Side-chain swaps in a minibinder against a histone acetyltransferase

The target was a histone acetyltransferase, represented by this sequence: MLGPETNFLSAHSARDEAARLEEQRGVIGFHVIGNSLNQKPNKKILMWLVGLQNVFSHQLPRMPKEYITRLVFDLKHKTLALIKDGRVIGGICFRTFPSQGFTEIVFCAVTSNEQVKGYGTHLMNHLKEYHIKHDILNFFTYADEYAIGYFKKQGFSKEIKIPKTKYVSYIKDYEGATLMGCELIP

The starting minibinder had 70 residues: SDIPDEELEELKEKALKLARKWREPGETISVFPIKDSKGRPIFAFVNLDEGVVRLYPAEGDDDDVSILRI

Predicted starting complex, target first:
Amino acid sequence: MLGPETNFLSAHSARDEAARLEEQRGVIGFHVIGNSLNQKPNKKILMWLVGLQNVFSHQLPRMPKEYITRLVFDLKHKTLALIKDGRVIGGICFRTFPSQGFTEIVFCAVTSNEQVKGYGTHLMNHLKEYHIKHDILNFFTYADEYAIGYFKKQGFSKEIKIPKTKYVSYIKDYEGATLMGCELIP
Amino acid sequence: SDIPDEELEELKEKALKLARKWREPGETISVFPIKDSKGRPIFAFVNLDEGVVRLYPAEGDDDDVSILRI
């Protein structure tokens, strides 16, 4: 009756709650950031984007570094950044398609020494809250084999319920990756 | 900025090559990091409509910029 899986589930829930408490205490912070056309750049924001590029490159070694740089810095992508002690330790890079009602998630990572602290789930929960506030209720991602489990835990499925015509022209196939979707419930 | 004029010209040309490589149809403004000869990050703003490259060293004031005509 009292098997190891009971302790594992309890420990997992404690990590999720600890991350929420860290945010309440200001130990970590979450910011949606990206480039802009402003004449005077905010160098703090730009350095956070460099930090995101570094985290994504380290955690996604099969993704070309030039491609990560291109997406993180272009005007069409935004990143939900996880900040600790003024430094980026993780994030989720995404592109919204408001007229189509969905967002494409392109990169998701937490730096190695900050993993297994509930930050991945907490990042995703913040991303969902952000998109619900902006009336975008569907996510898509091409998940590699290592990410499928994470996305399933976040409510993603390989079964796509919205019509293919709504997304097929807007998101690109990614060799070796599985398309997964998530419907957000307000 | 302590970057010599010859290096600024080289950084401008590097920024232009990257902007042409990465831009999408219809985009005339590109922003991306490059590195100077000492490995320091520089944020390059390429504006093809204006015909200007702005180079912002990551170190220094937000107003620290080198403006170079294309």

All structures and outcomes here came from computed predictions, and none was measured.

The first design put glutamine in place of the binder's Val31, which rested against target Asn35, and isoleucine in place of the binder's Pro41, which had no steady contact. It was predicted to bind far better and became the parent, the design on which further swaps were made. Gln31 added a backbone hydrogen bond to Asn35, Ile41 grazed target Met47 and Val50, and binder Trp22 gained a hydrogen bond to target Glu66. Isoleucine suits a strand better than proline, which may have helped, but neither swap was tested alone.

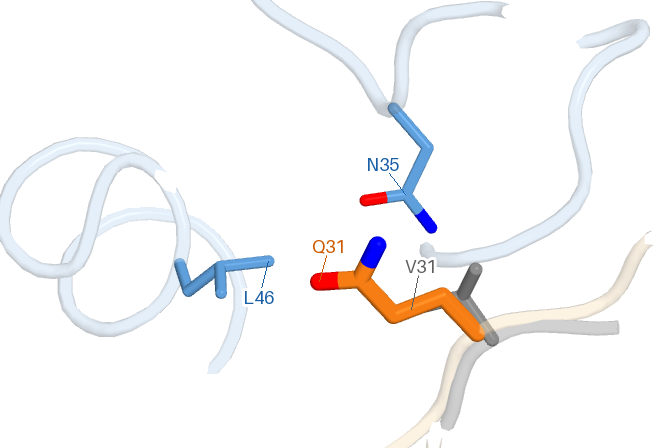
Glutamine (orange) in place of Val31 (gray), with target Asn35 and Leu46 (blue). These views use one predicted model apiece and draw its polar contacts as dashes; the text counts only contacts that most of the models share.

Next came threonine in place of Glu24, a loop residue salt-bridged to target Lys76 and Arg95, and lysine in place of Arg54, which hydrogen-bonded to target Gln39. Predicted binding was about the same, so the parent stayed. Thr24 only brushed Lys76, and Lys54 had no lasting contact. The lost interactions were perhaps worth little because water competes for such polar groups.

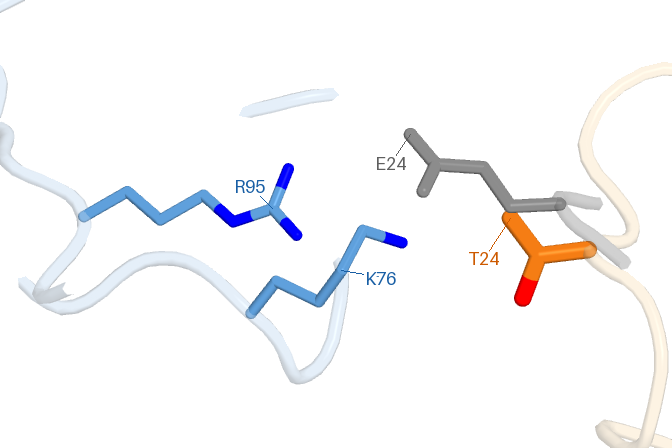
Threonine in place of Glu24, with target Lys76 and Arg95.

Histidine in place of Pro33 was paired with glutamate in place of Pro57. The first proline lay against target Thr69 and Phe73, and the second made a backbone hydrogen bond to target Lys43. This design was predicted to bind far worse and could not be placed reliably on the target. Histidine may have crowded the target's helices, though no contacts were available to show it.

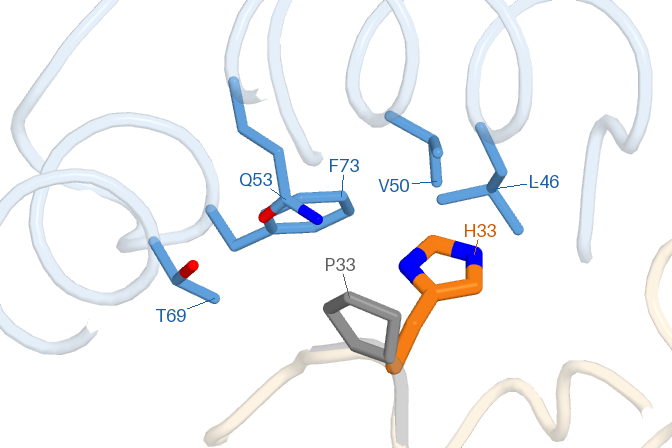
Histidine in place of Pro33, overlaid on the parent's pose, with target Leu46, Val50, Gln53, Thr69 and Phe73.

Another design put phenylalanine in place of Pro33, beside the same target residues, and tryptophan in place of Asp62, a loop residue that skimmed target Lys43. Predicted binding was far worse, with no dependable arrangement of the two proteins. Both swaps added large rings, and either might have been too bulky.

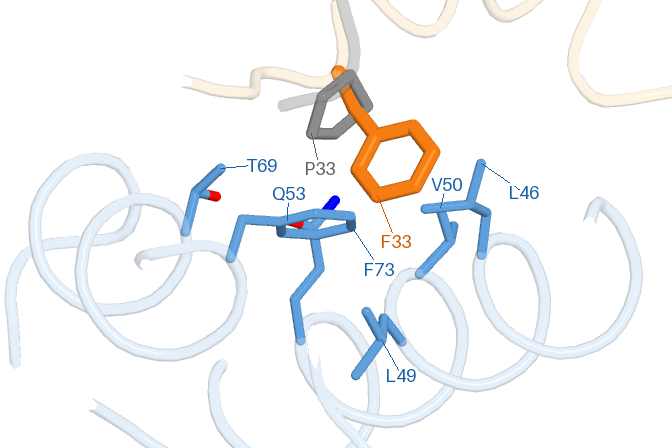
Phenylalanine in place of Pro33, overlaid on the parent's pose, with target residues including Val50, Thr69 and Phe73.

Lysine in place of Arg54, the third-strand partner of target Gln39, returned alongside aspartate in place of Glu59, which lightly touched target Lys43. The prediction hardly moved, and the parent was kept. Neither new residue held a steady contact, again suggesting that the bond from Arg54 was dispensable.

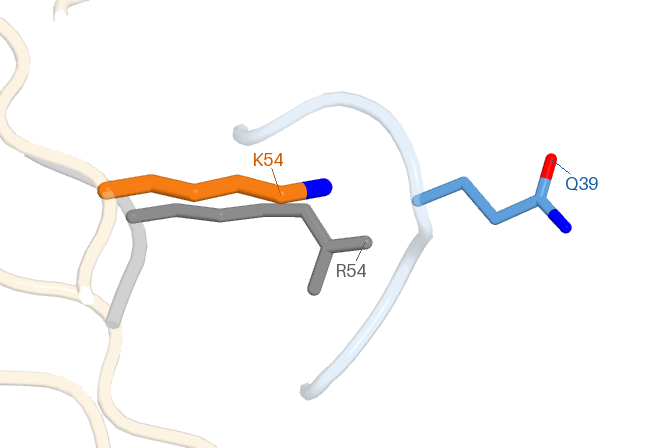
Lysine in place of Arg54, with target Gln39.

Alanine then went in place of Ile29, which sat on the first strand against target Leu75, and proline in place of Asp61, whose loop backbone hydrogen-bonded to target Lys43. Predicted to bind better, this design became the parent. Ala29 just reached target Leu37, and Pro61 kept the backbone bond. Binder Glu24, Gln31 and Phe45 gained interactions with target Arg70, Asn35 and Leu37 respectively, while binder Glu27 lost its salt bridge to target Lys76. A smaller side chain may have let the strands settle closer, or proline may have steadied the loop.

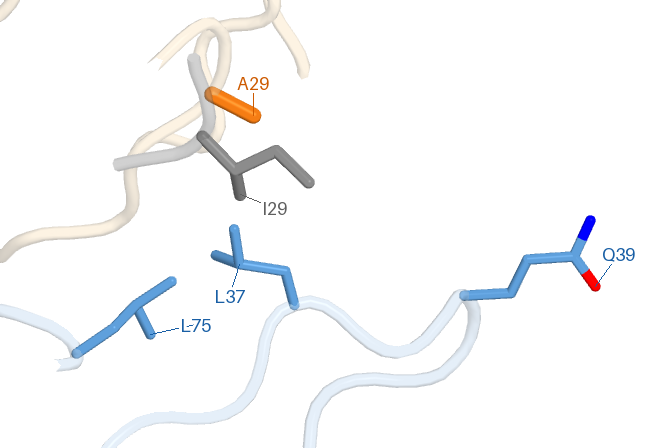
Alanine in place of Ile29, with target Leu37, Gln39 and Leu75.

The following design had threonine in place of Gln31 and phenylalanine in place of Tyr56. Gln31 had hydrogen-bonded to target Asn35 and the Ser36 backbone while leaning on Leu46, and Tyr56 had rested on target Pro41. The pair was predicted to bind worse. Phe56 still met Pro41, but Thr31 retained only the backbone bond to Asn35, making threonine's shorter reach the likelier cause.

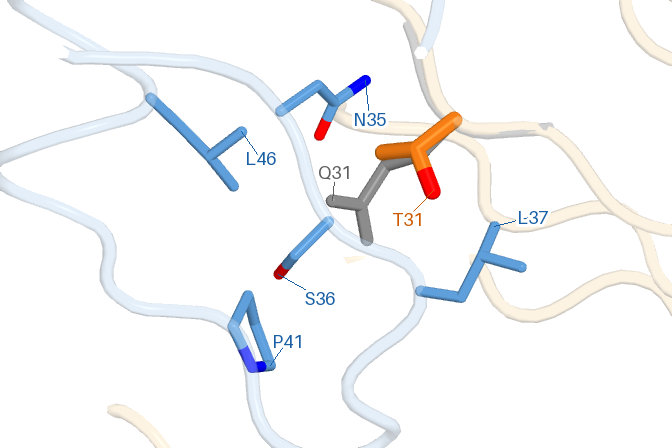
Threonine in place of Gln31, with target Asn35, Ser36, Leu37, Pro41 and Leu46.

Threonine in place of Ala29, at the edge of target Leu37, came with serine in place of Phe43, whose ring reached from the second strand to target Leu46, Met47 and Val50. The design was predicted to bind far worse, and no trustworthy complex emerged. Small, polar serine probably could not cover that hydrophobic helix face, although Thr29 may have contributed.

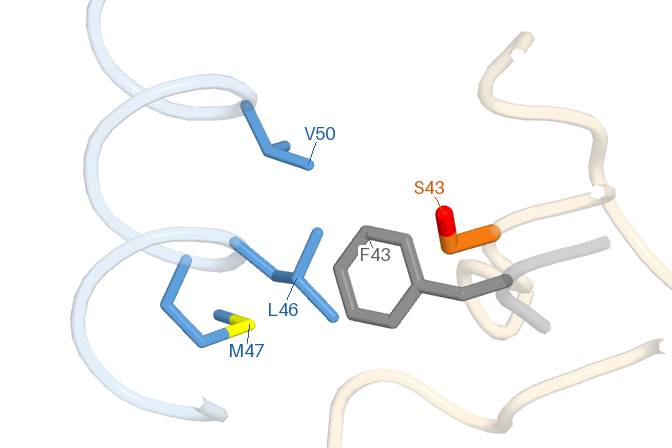
Serine in place of Phe43, with target Leu46, Met47 and Val50.

Valine was tried in place of Tyr56, the partner of target Pro41, with aspartate in place of Ala58, which grazed target Lys43 and Met47. Binding came out far worse in the prediction. Val56 lost Pro41 and only brushed Lys43, while Asp58 pressed against Met47, which binder Ile41 no longer covered. Binder Gln31 and Phe45 also changed partners. Lost packing and a charge beside a hydrophobic residue could both have been costly.

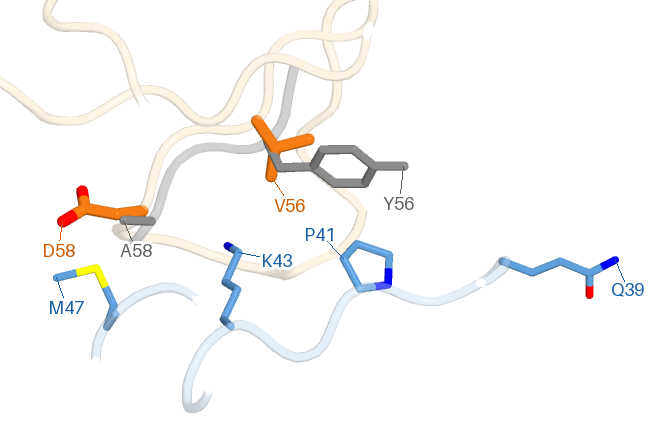
Valine in place of Tyr56 and aspartate in place of Ala58, with target Gln39, Pro41, Lys43 and Met47.

Next, phenylalanine went in place of Ile41, which lay against target Met47, and glutamate in place of Pro57, backbone-bonded to target Lys43. This combination was predicted to bind far worse. Phe41 met target Val50 instead, Glu57 kept the backbone bond, and binder Asp62 gained a salt bridge to Lys43. These contacts did not explain so large a drop.

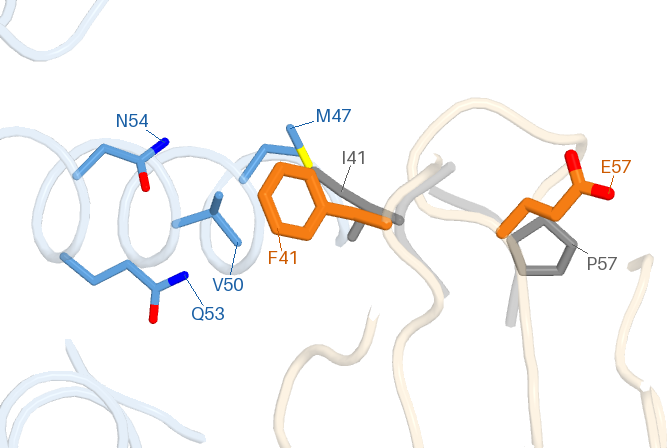
Phenylalanine in place of Ile41 and glutamate in place of Pro57, with target Met47, Val50, Gln53 and Asn54.

Two loop swaps followed: serine in place of Ala58 and proline in place of Gly60. Both old residues lightly touched target Lys43, and Ala58 also skimmed Met47. The result was far worse predicted binding. Ser58 and Pro60 made only glancing contacts, and binder Pro61 lost its backbone bond to Lys43. Glycine allows backbone shapes that proline cannot adopt, so the loop may have been distorted.

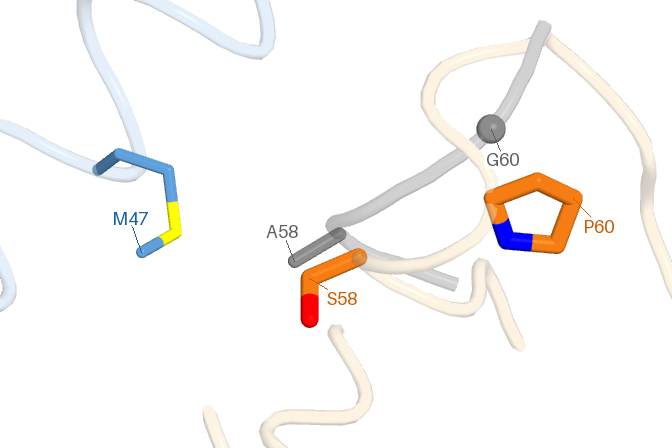
Serine in place of Ala58 and proline in place of Gly60, with target Met47.

Valine in place of Glu27, which just reached target Lys76, accompanied alanine in place of Pro61, backbone-bonded to target Lys43. The design was predicted to bind about as well as the parent and was not carried forward. Val27 made no steady contact, and Ala61 preserved the bond. Aspartate, proline and alanine had all supported it, as might be expected of a backbone interaction.

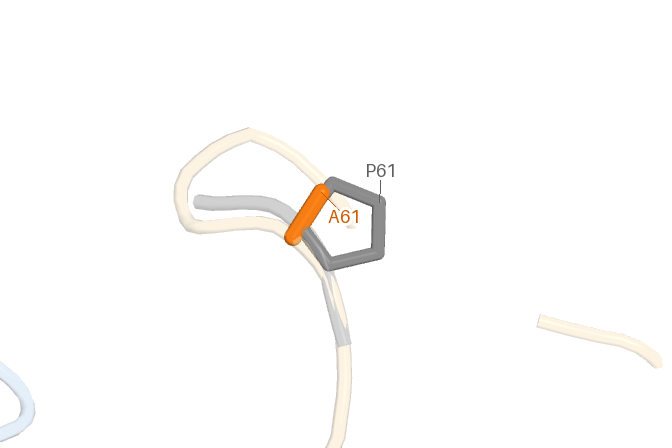
Alanine in place of the binder's Pro61.

Arginine was then put in place of both Glu27, near target Lys76, and Phe45, which rested on target Leu37 from the second strand. This design was predicted to bind better and took over as parent. Arg45 lay along target Leu37 and Pro41 and hydrogen-bonded to the backbones of Ser36 and Gln39. Arg27 met target Leu75 but brought its positive charge near Lys76. Arginine plausibly suited position 45 because its long stem could pack while its tip donated bonds to the target loop's carbonyls.

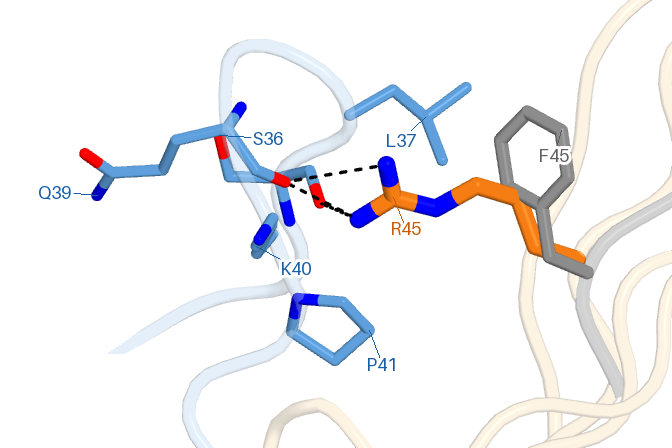
Arginine in place of Phe45, with target Ser36, Leu37, Gln39, Lys40 and Pro41.

Glutamate in place of Pro33, by now nestled among target Val50, Thr69 and Phe73, was combined with methionine in place of Arg45, the partner of target Ser36 and Gln39. Predicted binding was far worse, and the binder's position was uncertain. Burying a charge at position 33 would probably be costly, and methionine could not have supplied arginine's hydrogen bonds.

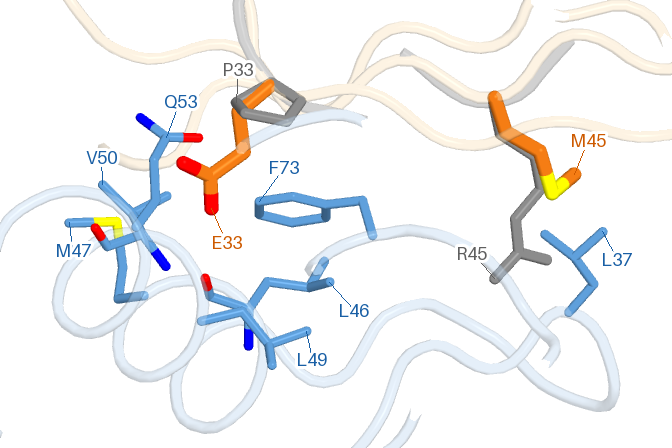
Methionine in place of Arg45 and glutamate in place of Pro33, overlaid on the parent's pose, with target residues including Leu37, Val50 and Phe73.

Methionine in place of Ala29, which brushed target Leu37 and Leu75, came with leucine in place of Tyr56, which sat on target Pro41. Predicted binding stayed about level, leaving the parent unchanged. Met29 only grazed Leu37, while Leu56 covered target Pro41 and Lys43. That lysine also gained backbone bonds from binder Ala58 and Gly60 and a salt bridge from Asp62, without evident benefit. Leucine seemed able to stand in for the aromatic ring.

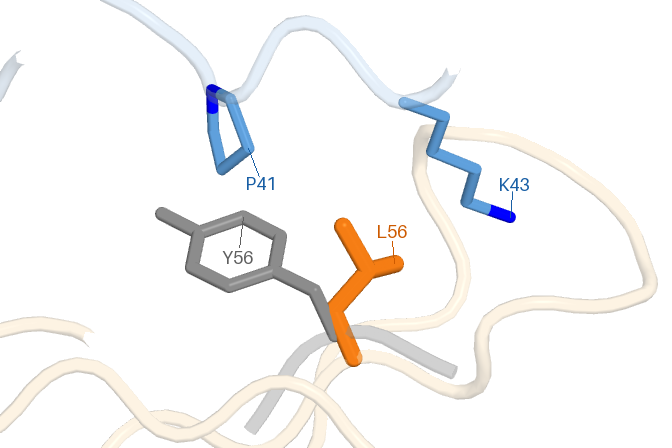
Leucine in place of Tyr56, with target Pro41 and Lys43.

A further design put methionine in place of Pro33, against target Val50, Thr69 and Phe73, and phenylalanine in place of Ile41, against target Met47. It was predicted to bind far worse and found no convincing placement. An earlier design containing Phe41 had at least kept a defined position, so suspicion fell more on Met33.

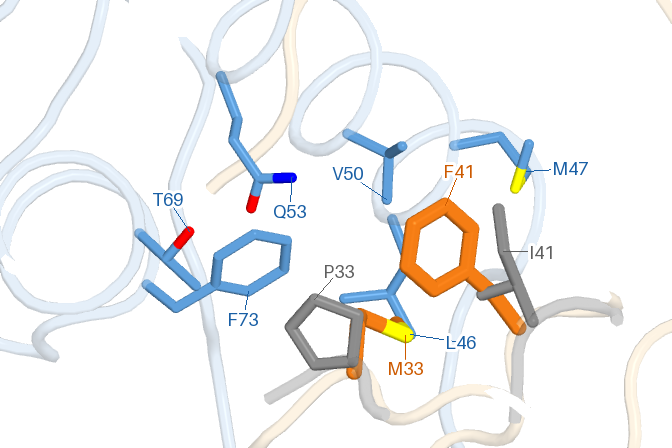
Methionine in place of Pro33 and phenylalanine in place of Ile41, overlaid on the parent's pose, with target residues including Met47, Val50, Thr69 and Phe73.

Glutamate in place of Arg27, which leaned on target Leu75 near Lys76, was paired with alanine in place of Ser30, which skimmed target Leu37. There was little change in predicted binding, and the parent stayed. Glu27 and Ala30 lightly touched Lys76 and Leu37 respectively, and binder Gly60 gained a backbone bond to target Lys43. Since position 27 reverted without apparent cost, Arg45 probably accounted for the gain from the two arginines.

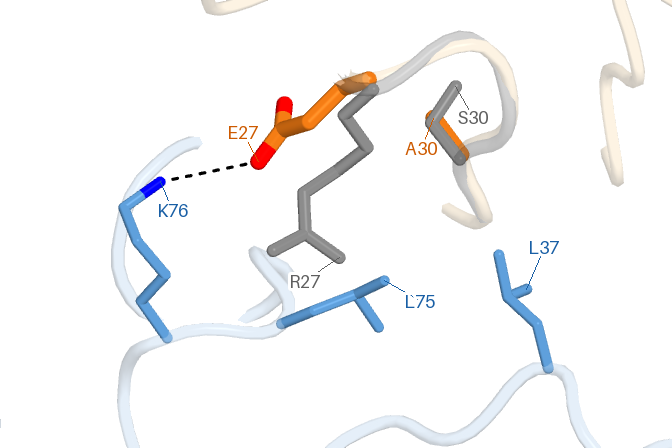
Glutamate in place of Arg27 and alanine in place of Ser30, with target Leu37, Leu75 and Lys76.

The best design overall carried Arg27, Ala29, Gln31, Ile41, Arg45 and Pro61. It had a confidently modelled interface and was predicted to bind far better than the start.

Its sequence was: SDIPDEELEELKEKALKLARKWREPGRTASQFPIKDSKGRIIFARVNLDEGVVRLYPAEGPDDDVSILRI

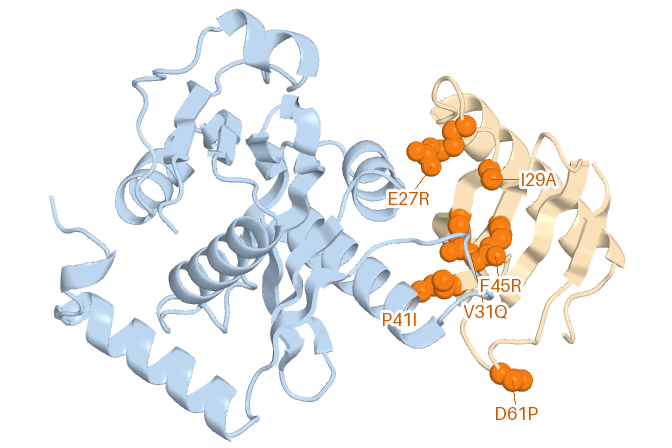
The final complex, with the target pale blue, the binder pale orange and side chains that differ from the start as orange spheres.

Against this target's helices, the predictions favored closely fitted hydrophobic side chains: binder Pro33 against target Val50, Thr69 and Phe73, binder Phe43 across Leu46, Met47 and Val50, and binder Ile41 beside Met47. Binder Lys21 and Trp22 engaged target Glu66, though neither was varied.

Along the target loop from Asn35 to Pro41, they favored long side chains that could both pack and hydrogen-bond, namely binder Gln31 and Arg45. Position 56 appeared to need enough hydrophobic reach to meet target Pro41, as tyrosine and leucine had. Backbone bonds from binder positions 57 and 61 held target Lys43, while the charged residues at 24, 27 and 54 seemed replaceable.

Because swaps came in pairs, the warnings are inferences. The predictions argued against larger or charged residues at binder position 33, a small polar one at 43, shorter ones at 31 or 56, and polar ones at 58. They also disfavored proline at 60 and the combination of Phe41 with Glu57.